User: How can a small helical binder grip a surface where acidic side chains sit beside greasy ones, and burying a charge without a partner is costly? The target is the putative chromosome-partitioning protein ParB from Lachnospiraceae, possibly just one domain.

Target: MLVRKRNDYYEIIAGERRWRAAKIAGIKEVPVIIKEYSEQEIVEIGLIENIQRENLNPIEEAMAFKRLLEEFNLKQDEVAERVSKSRTAVTNSMRLLRLNDKVQQMIIDDMISTGHARALLAIDSKEQQYILANKIFDEKLSVRETEKLIKDIKNPKKPKEKKQIENPFVYKDIEDKMKEIMGTKVNISSKGNGKGKIEIEYYSDKELERMFDMIMSIRREE

Starting binder: DEEIIKVIKELIKTIKKLIKAIKKYIEAKRSGEASKEDIEYREQMVIRLLRDIKQLINKLIELLAQ

In silico complex, binder last:
Amino acid sequence: MLVRKRNDYYEIIAGERRWRAAKIAGIKEVPVIIKEYSEQEIVEIGLIENIQRENLNPIEEAMAFKRLLEEFNLKQDEVAERVSKSRTAVTNSMRLLRLNDKVQQMIIDDMISTGHARALLAIDSKEQQYILANKIFDEKLSVRETEKLIKDIKNPKKPKEKKQIENPFVYKDIEDKMKEIMGTKVNISSKGNGKGKIEIEYYSDKELERMFDMIMSIRREE
Amino acid sequence: DEEIIKVIKELIKTIKKLIKAIKKYIEAKRSGEASKEDIEYREQMVIRLLRDIKQLINKLIELLAQ
Repeated sequence: MLVRKRNDYYEIIAGERRWRAAKIAGIKEVPVIIKEYSEQEIVEIGLIENIQRENLNPIEEAMAFKRLLEEFNLKQDEVAERVSKSRTAVTNSMRLLRLNDKVQQMIIDDMISTGHARALLAIDSKEQQYILANKIFDEKLSVRETEKLIKDIKNPKKPKEKKQIENPFVYKDIEDKMKEIMGTKVNISSKGNGKGKIEIEYYSDKELERMFDMIMSIRREE
Repeated sequence: DEEIIKVIKELIKTIKKLIKAIKKYIEAKRSGEASKEDIEYREQMVIRLLRDIKQLINKLIELLAQ
């Protein structure tokens, strides 16, 4: 039971329920700790004790660190020292609070790891963060796969703009000949510099299978 | 052997997550304070975890039949 001294009496700070139970049971003496603390220091001590429990999820821990910094005017080094963690660990923990609220809930529920969550911080759109978090969970992506996915999203390969086509009738002739062989619509899009796209439309799974078989039959050399 | 043990470990982990998800879903429905969106989130997590467990059980049955 924690108490603080006033001029002529002691005020209970913590453990009042235990004190009342002891009084009802006729117990005459209760162990107490008497300390001179400001009200802010008392709340800070309680918060630090709660953080040191092993039961905090990553979001609860991050919120507790943020509260120590902002409400108790501690520096990051002071928070790290008080909770026995590195400055970097404290900072990285608090960054989780910038994520979409639904993503934070997925972290709380252990649906994605803190490693996945840190990768998602690179995404500016909170809506996109949540979409990707669901993709991570549904596809069972590793942290490294998640990092690669996000890197590809942030640095997409842009298609080259079309260059002037010297002879468009050549592409049409090729399209027509390929259509005759493939048995479906073929479109050629030139991007210039000898690069382009060939689009082949199929209208059933059987057509797709047939086209696959034709392509595989071309491969004779090893 | 190694593949069977890996699937069993993942199944146990997924069942633990399912138990927690079911508890959270029930709490959200009983509290009356949870939003409709929160209840839907909880329901979807339960459904997704049940699907994962079904897939793991099917995988385990397949491995044991070899």

Expert: It has to match charges while fitting against the nonpolar groups. All structures and binding changes here come from computed predictions, not measurements. Edits are always in the 66-residue binder, and residues numbered above 100 are the target's.

User: A21 has no steady contact. Y41 rests against Q105 and M106 and hydrogen-bonds to D109 and the M106 backbone, while D52 forms a salt bridge with K140. How does A21V/Y41T/D52K affect recognition?

Expert: Predicted recognition suffers, and the variant cannot be placed reliably. Threonine may be too short to replace tyrosine, and K52 could repel K140, but their effects are inseparable here.

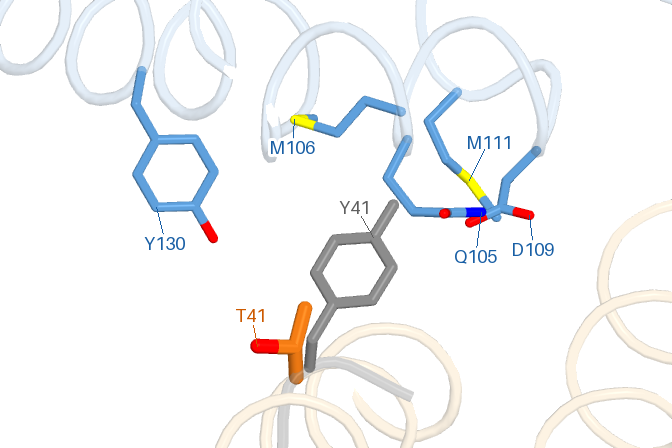
Y41T on the earlier pose near Q105, M106 and D109, with the old side chain gray, the new one orange and target residues blue. Dashes in these pictures mark polar contacts in a single prediction; some don't hold up in repeat predictions, and the text doesn't count them.

User: R48 lies against N134 and F137, hydrogen-bonds to N134 and pairs with D138. R51 has no steady partner. How does Y41Q/R48M/R51H compare with the running best?

Expert: It is predicted to bind more weakly, with an uncertain placement. Losing both the ring at 41 and the charge at 48 is a plausible cause.

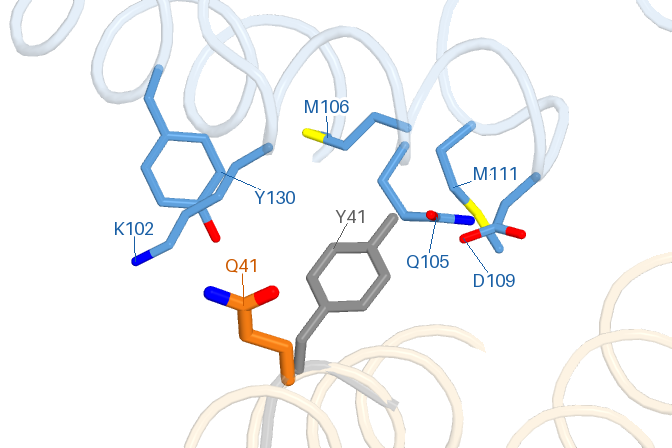
Y41Q on the earlier pose near Q105, M106 and D109.

User: If the running best acquires E33G, at a loop position with no steady target contact, which way does binding move?

Expert: Probably nowhere; the prediction stays about flat. Glycine also makes no lasting contact, which may explain the indifference. The starting binder remains the running best.

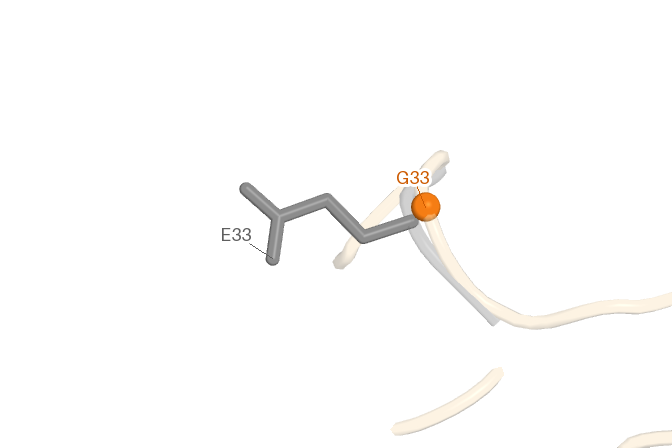
E33G, with no target residue close enough to draw.

User: What does A21V/Y41F/R48M do to recognition? It changes the noncontacting alanine and the residues facing D109 and D138.

Expert: Modelled recognition worsens, and no dependable arrangement emerges. Phenylalanine keeps the ring without its hydroxyl, and methionine cannot form a salt bridge, so lost polar contacts may be responsible.

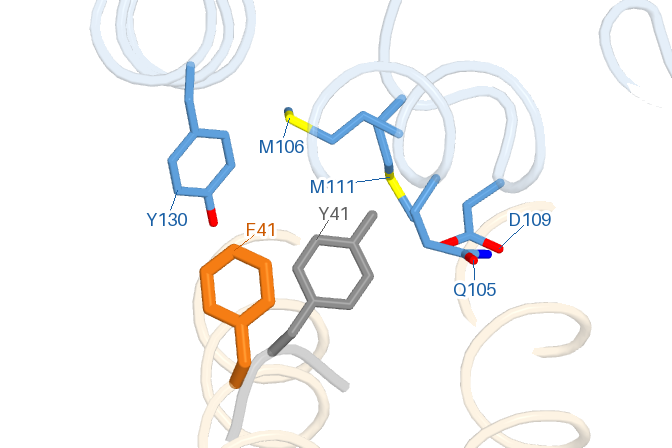
Y41F on the earlier pose near Q105, M106 and D109.

User: K17, in the first helix, leans on D110 and hydrogen-bonds to its backbone. Describe how K17Y/Y41L/R48L binds, with Y41 and R48 replaced too.

Expert: Binding is expected to be weaker, and the geometry is unresolved. Together these edits strip positive charges and hydrogen-bond donors from an acidic site, which added nonpolar surface apparently cannot offset.

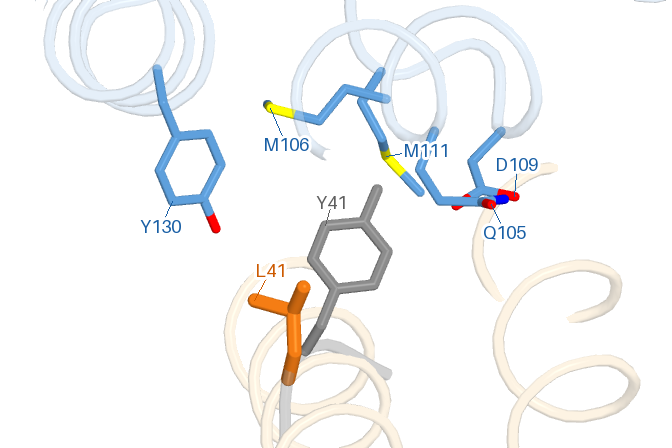
Y41L on the earlier pose near Q105, M106 and D109.

User: Suppose D52F alone replaces the aspartate paired with K140. Where does binding go?

Expert: Sharply upward in the prediction, and this becomes the running best. F52 settles against F137 and K140. Covering an aromatic ring and, presumably, the lysine's hydrocarbon stem seems worth more than the salt bridge. Elsewhere, K17 gains a salt bridge with D110, while Y41 adds contact with Y130 and a hydrogen bond to the Q105 backbone.

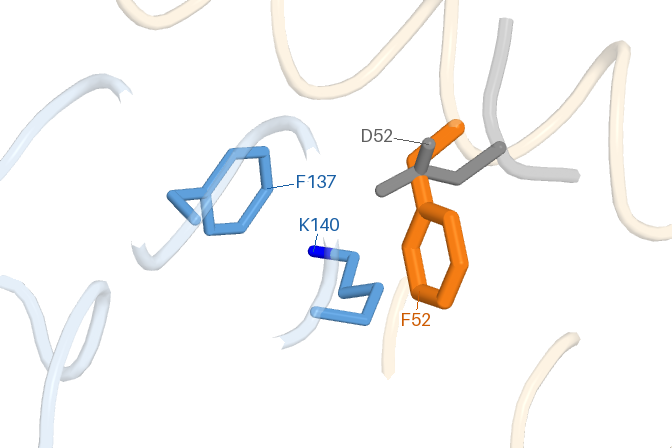
D52F beside F137 and K140.

User: M45 nestles against M106 and M111. How does K17E/M45E/F52N affect recognition, given that it also changes the partners of D110 and F137?

Expert: Predicted recognition falls steeply, leaving no trustworthy pose. E17 could repel D110, E45 would bring charge to a greasy patch, and N52 lacks the ring. Any of these might contribute.

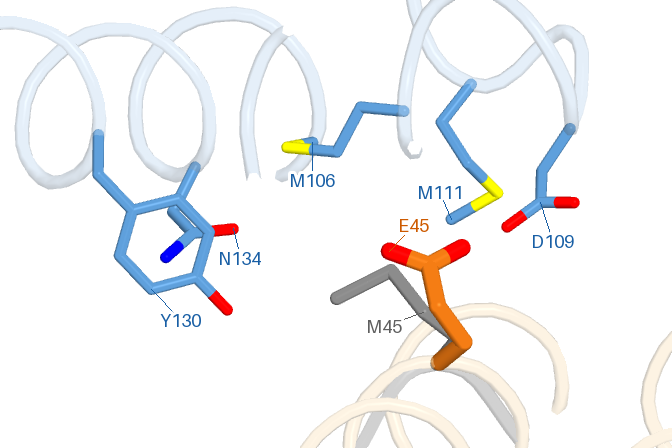
M45E on the earlier pose near M106, D109 and M111.

User: K17, Y41 and R48 engage D110, D109 and D138, respectively. How does K17H/Y41R/R48E compare?

Expert: It is modelled as binding far more weakly, and its position is unclear. E48 would face the like-charged D138, though changes at 17 and 41 could matter as much.

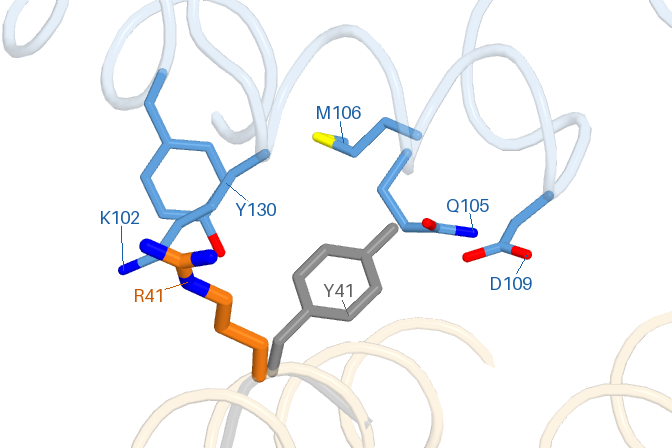
Y41R on the earlier pose near Q105, D109 and Y130.

User: K23, K29 and Q44 all lack steady target contacts. Which direction does K23R/K29I/Q44D move binding?

Expert: Upward, according to the prediction, so these edits join D52F in the running best. None of the new residues touches the target consistently. The contacts do not explain the gain, and no single edit can take the credit.

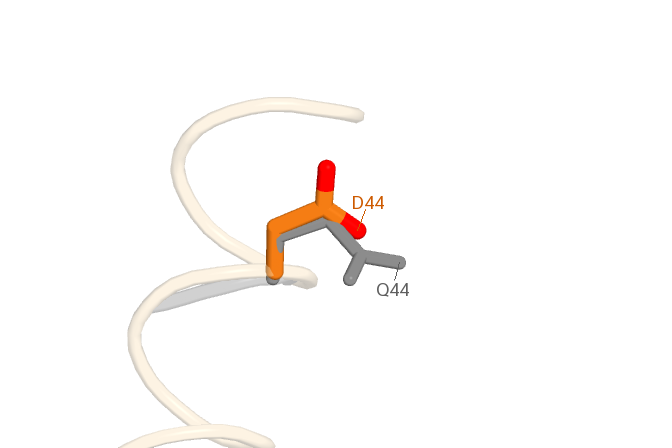
Q44D, with no target residue close enough to draw.

User: What happens to recognition with E37Q/M45W/F52E? E37 has no steady partner, M45 meets M106 and M111, and F52 covers F137 and K140.

Expert: Computed recognition drops heavily, without a reliable docking arrangement. Tryptophan may crowd the methionines' patch, while glutamate gives up the aromatic contact at 52.

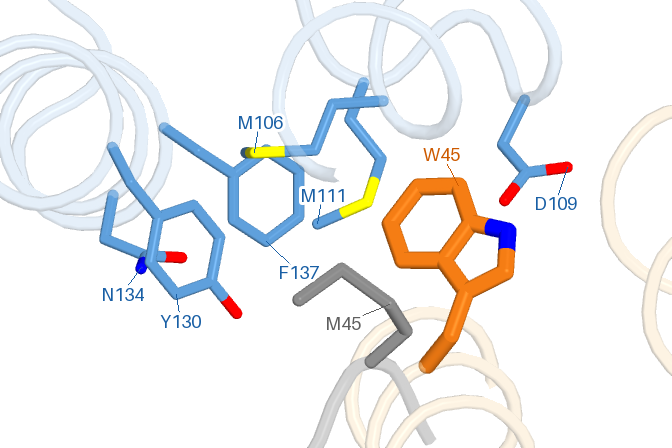
M45W near M106, M111 and F137.

User: R42 touches Q105 and forms a salt bridge with D109. Describe binding for Y41H/R42K/F52E, which also alters the rings beside M106 and F137.

Expert: It is predicted to be much weaker, with the placement in doubt. Lysine preserves the charge at 42, so the shorter residue at 41 and the acid at 52 are suspects, but neither is isolated.

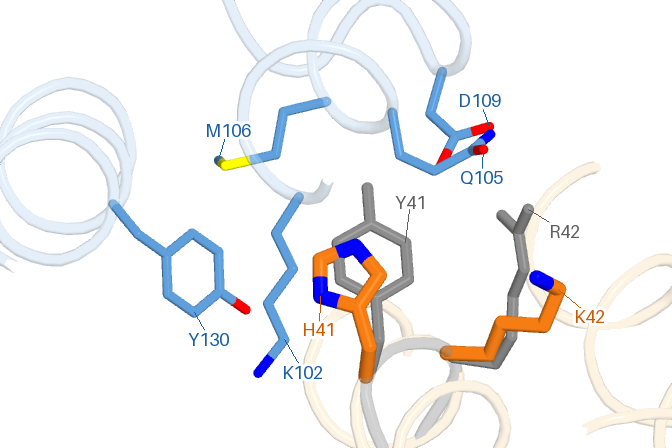
Y41H/R42K on the earlier pose near Q105, M106 and D109.

User: R42 pairs with D109, R48 pairs with D138 while touching N134 and F137, and F52 meets F137 and K140. Where does R42F/R48K/F52M take binding?

Expert: Far downward in the model. F42 only grazes Q105 and D109. K48 retains D138 and F137 but loses N134, M52 keeps the same partners as phenylalanine, and M45 loses M106. The missing salt bridge at 42 and a looser fit may share responsibility.

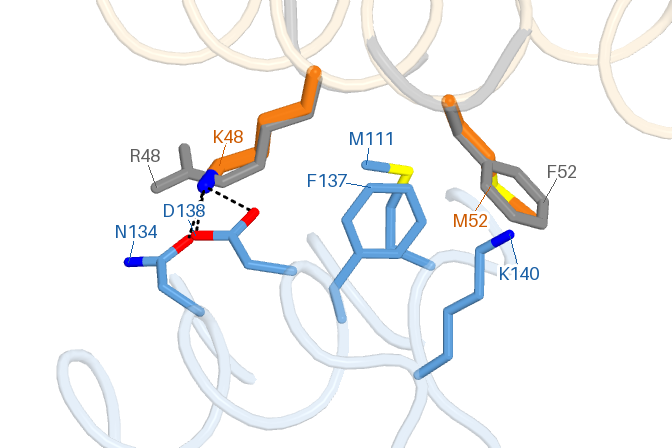
R48K/F52M near N134, F137, D138 and K140.

User: How does R48H alone affect recognition, at that arginine beside N134, F137 and D138?

Expert: Predicted recognition suffers greatly. H48 touches N134 and F137 and hydrogen-bonds to N134 and D138, but the salt bridge disappears. Histidine is shorter and mostly neutral, suggesting that hydrogen bonds cannot substitute for a long, charged side chain here.

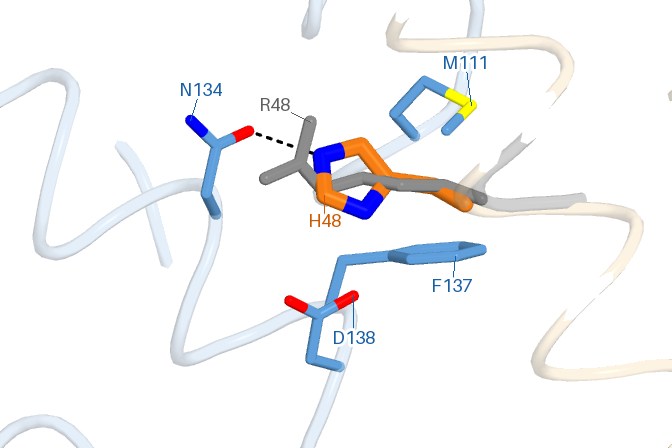
R48H near N134, F137 and D138.

User: K17 rests on D110, pairs with its charge and hydrogen-bonds to its backbone. How does K17R compare with the running best?

Expert: It is expected to bind more weakly. R17 keeps the salt bridge and hydrogen bond but no longer lies snugly against D110. Lysine's slimmer tip may fit this target loop better.

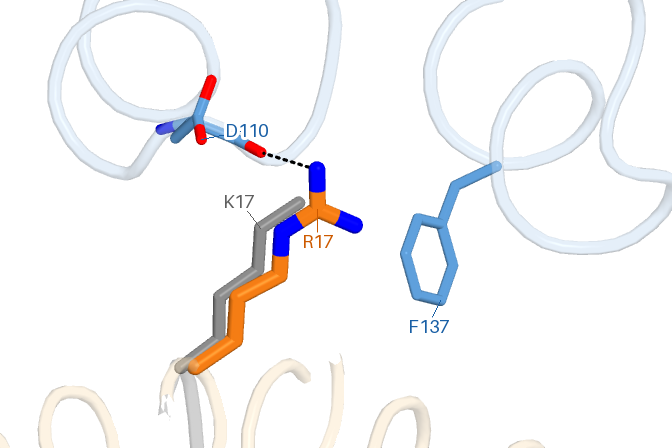
K17R near D110 and F137.

User: If M45Y replaces the methionine against M106 and M111, which way does binding move?

Expert: Steeply downward, by prediction. Y45 contacts D109, M111 and F137 and hydrogen-bonds to the D109 backbone, but gives up M106. Meanwhile Y41 loses Y130, R42 loses Q105, and L49 loses M111. The rigid ring probably displaces neighbours that flexible methionine accommodates.

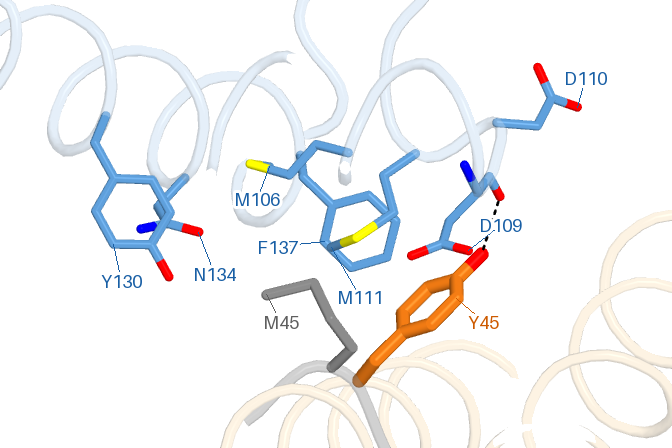
M45Y near M106, D109, M111 and F137.

User: Which design comes out best overall, and what does this target want?

Expert: The best carries K23R/K29I/Q44D/D52F, with a confidently modelled interface and far better predicted binding than the start.

Final binder: DEEIIKVIKELIKTIKKLIKAIRKYIEAIRSGEASKEDIEYREDMVIRLLRFIKQLINKLIELLAQ

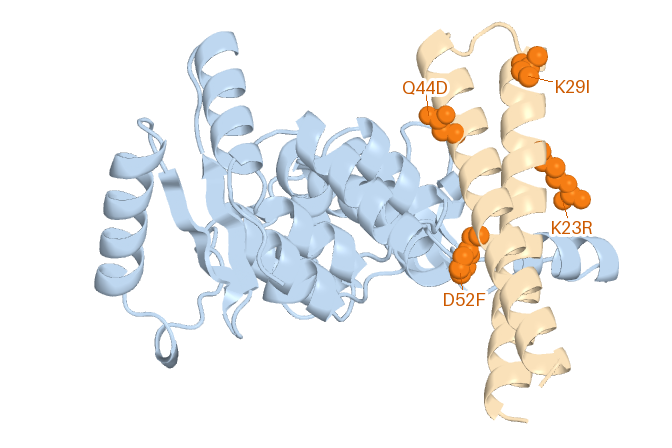
The final complex, with the target pale blue, the binder pale orange and side chains that differ from the start as orange spheres.

Expert: The predictions favor a nonpolar strip on the binder's second helix: flexible M45 against M106 and M111, L49 against M111 and F137, and aromatic F52 over F137 and K140. Around it, they favor positive charges meeting the target's acids: K17 with D110, K24 and R42 with D109, and R48 with D138. Y41 supplies both a ring and hydrogen bonding near Q105, M106, D109 and Y130.

Single edits support the choices at 17, 45, 48 and 52. Y41 and R42 change only alongside other residues, and the roles of K24 and L49 rest on contacts alone. The predictions argue against a bulky ring at 45, an acid at 52, histidine at 48 and even arginine at 17. Placing negative charge opposite D110 or D138 also looks unfavorable, though that evidence comes from combined edits.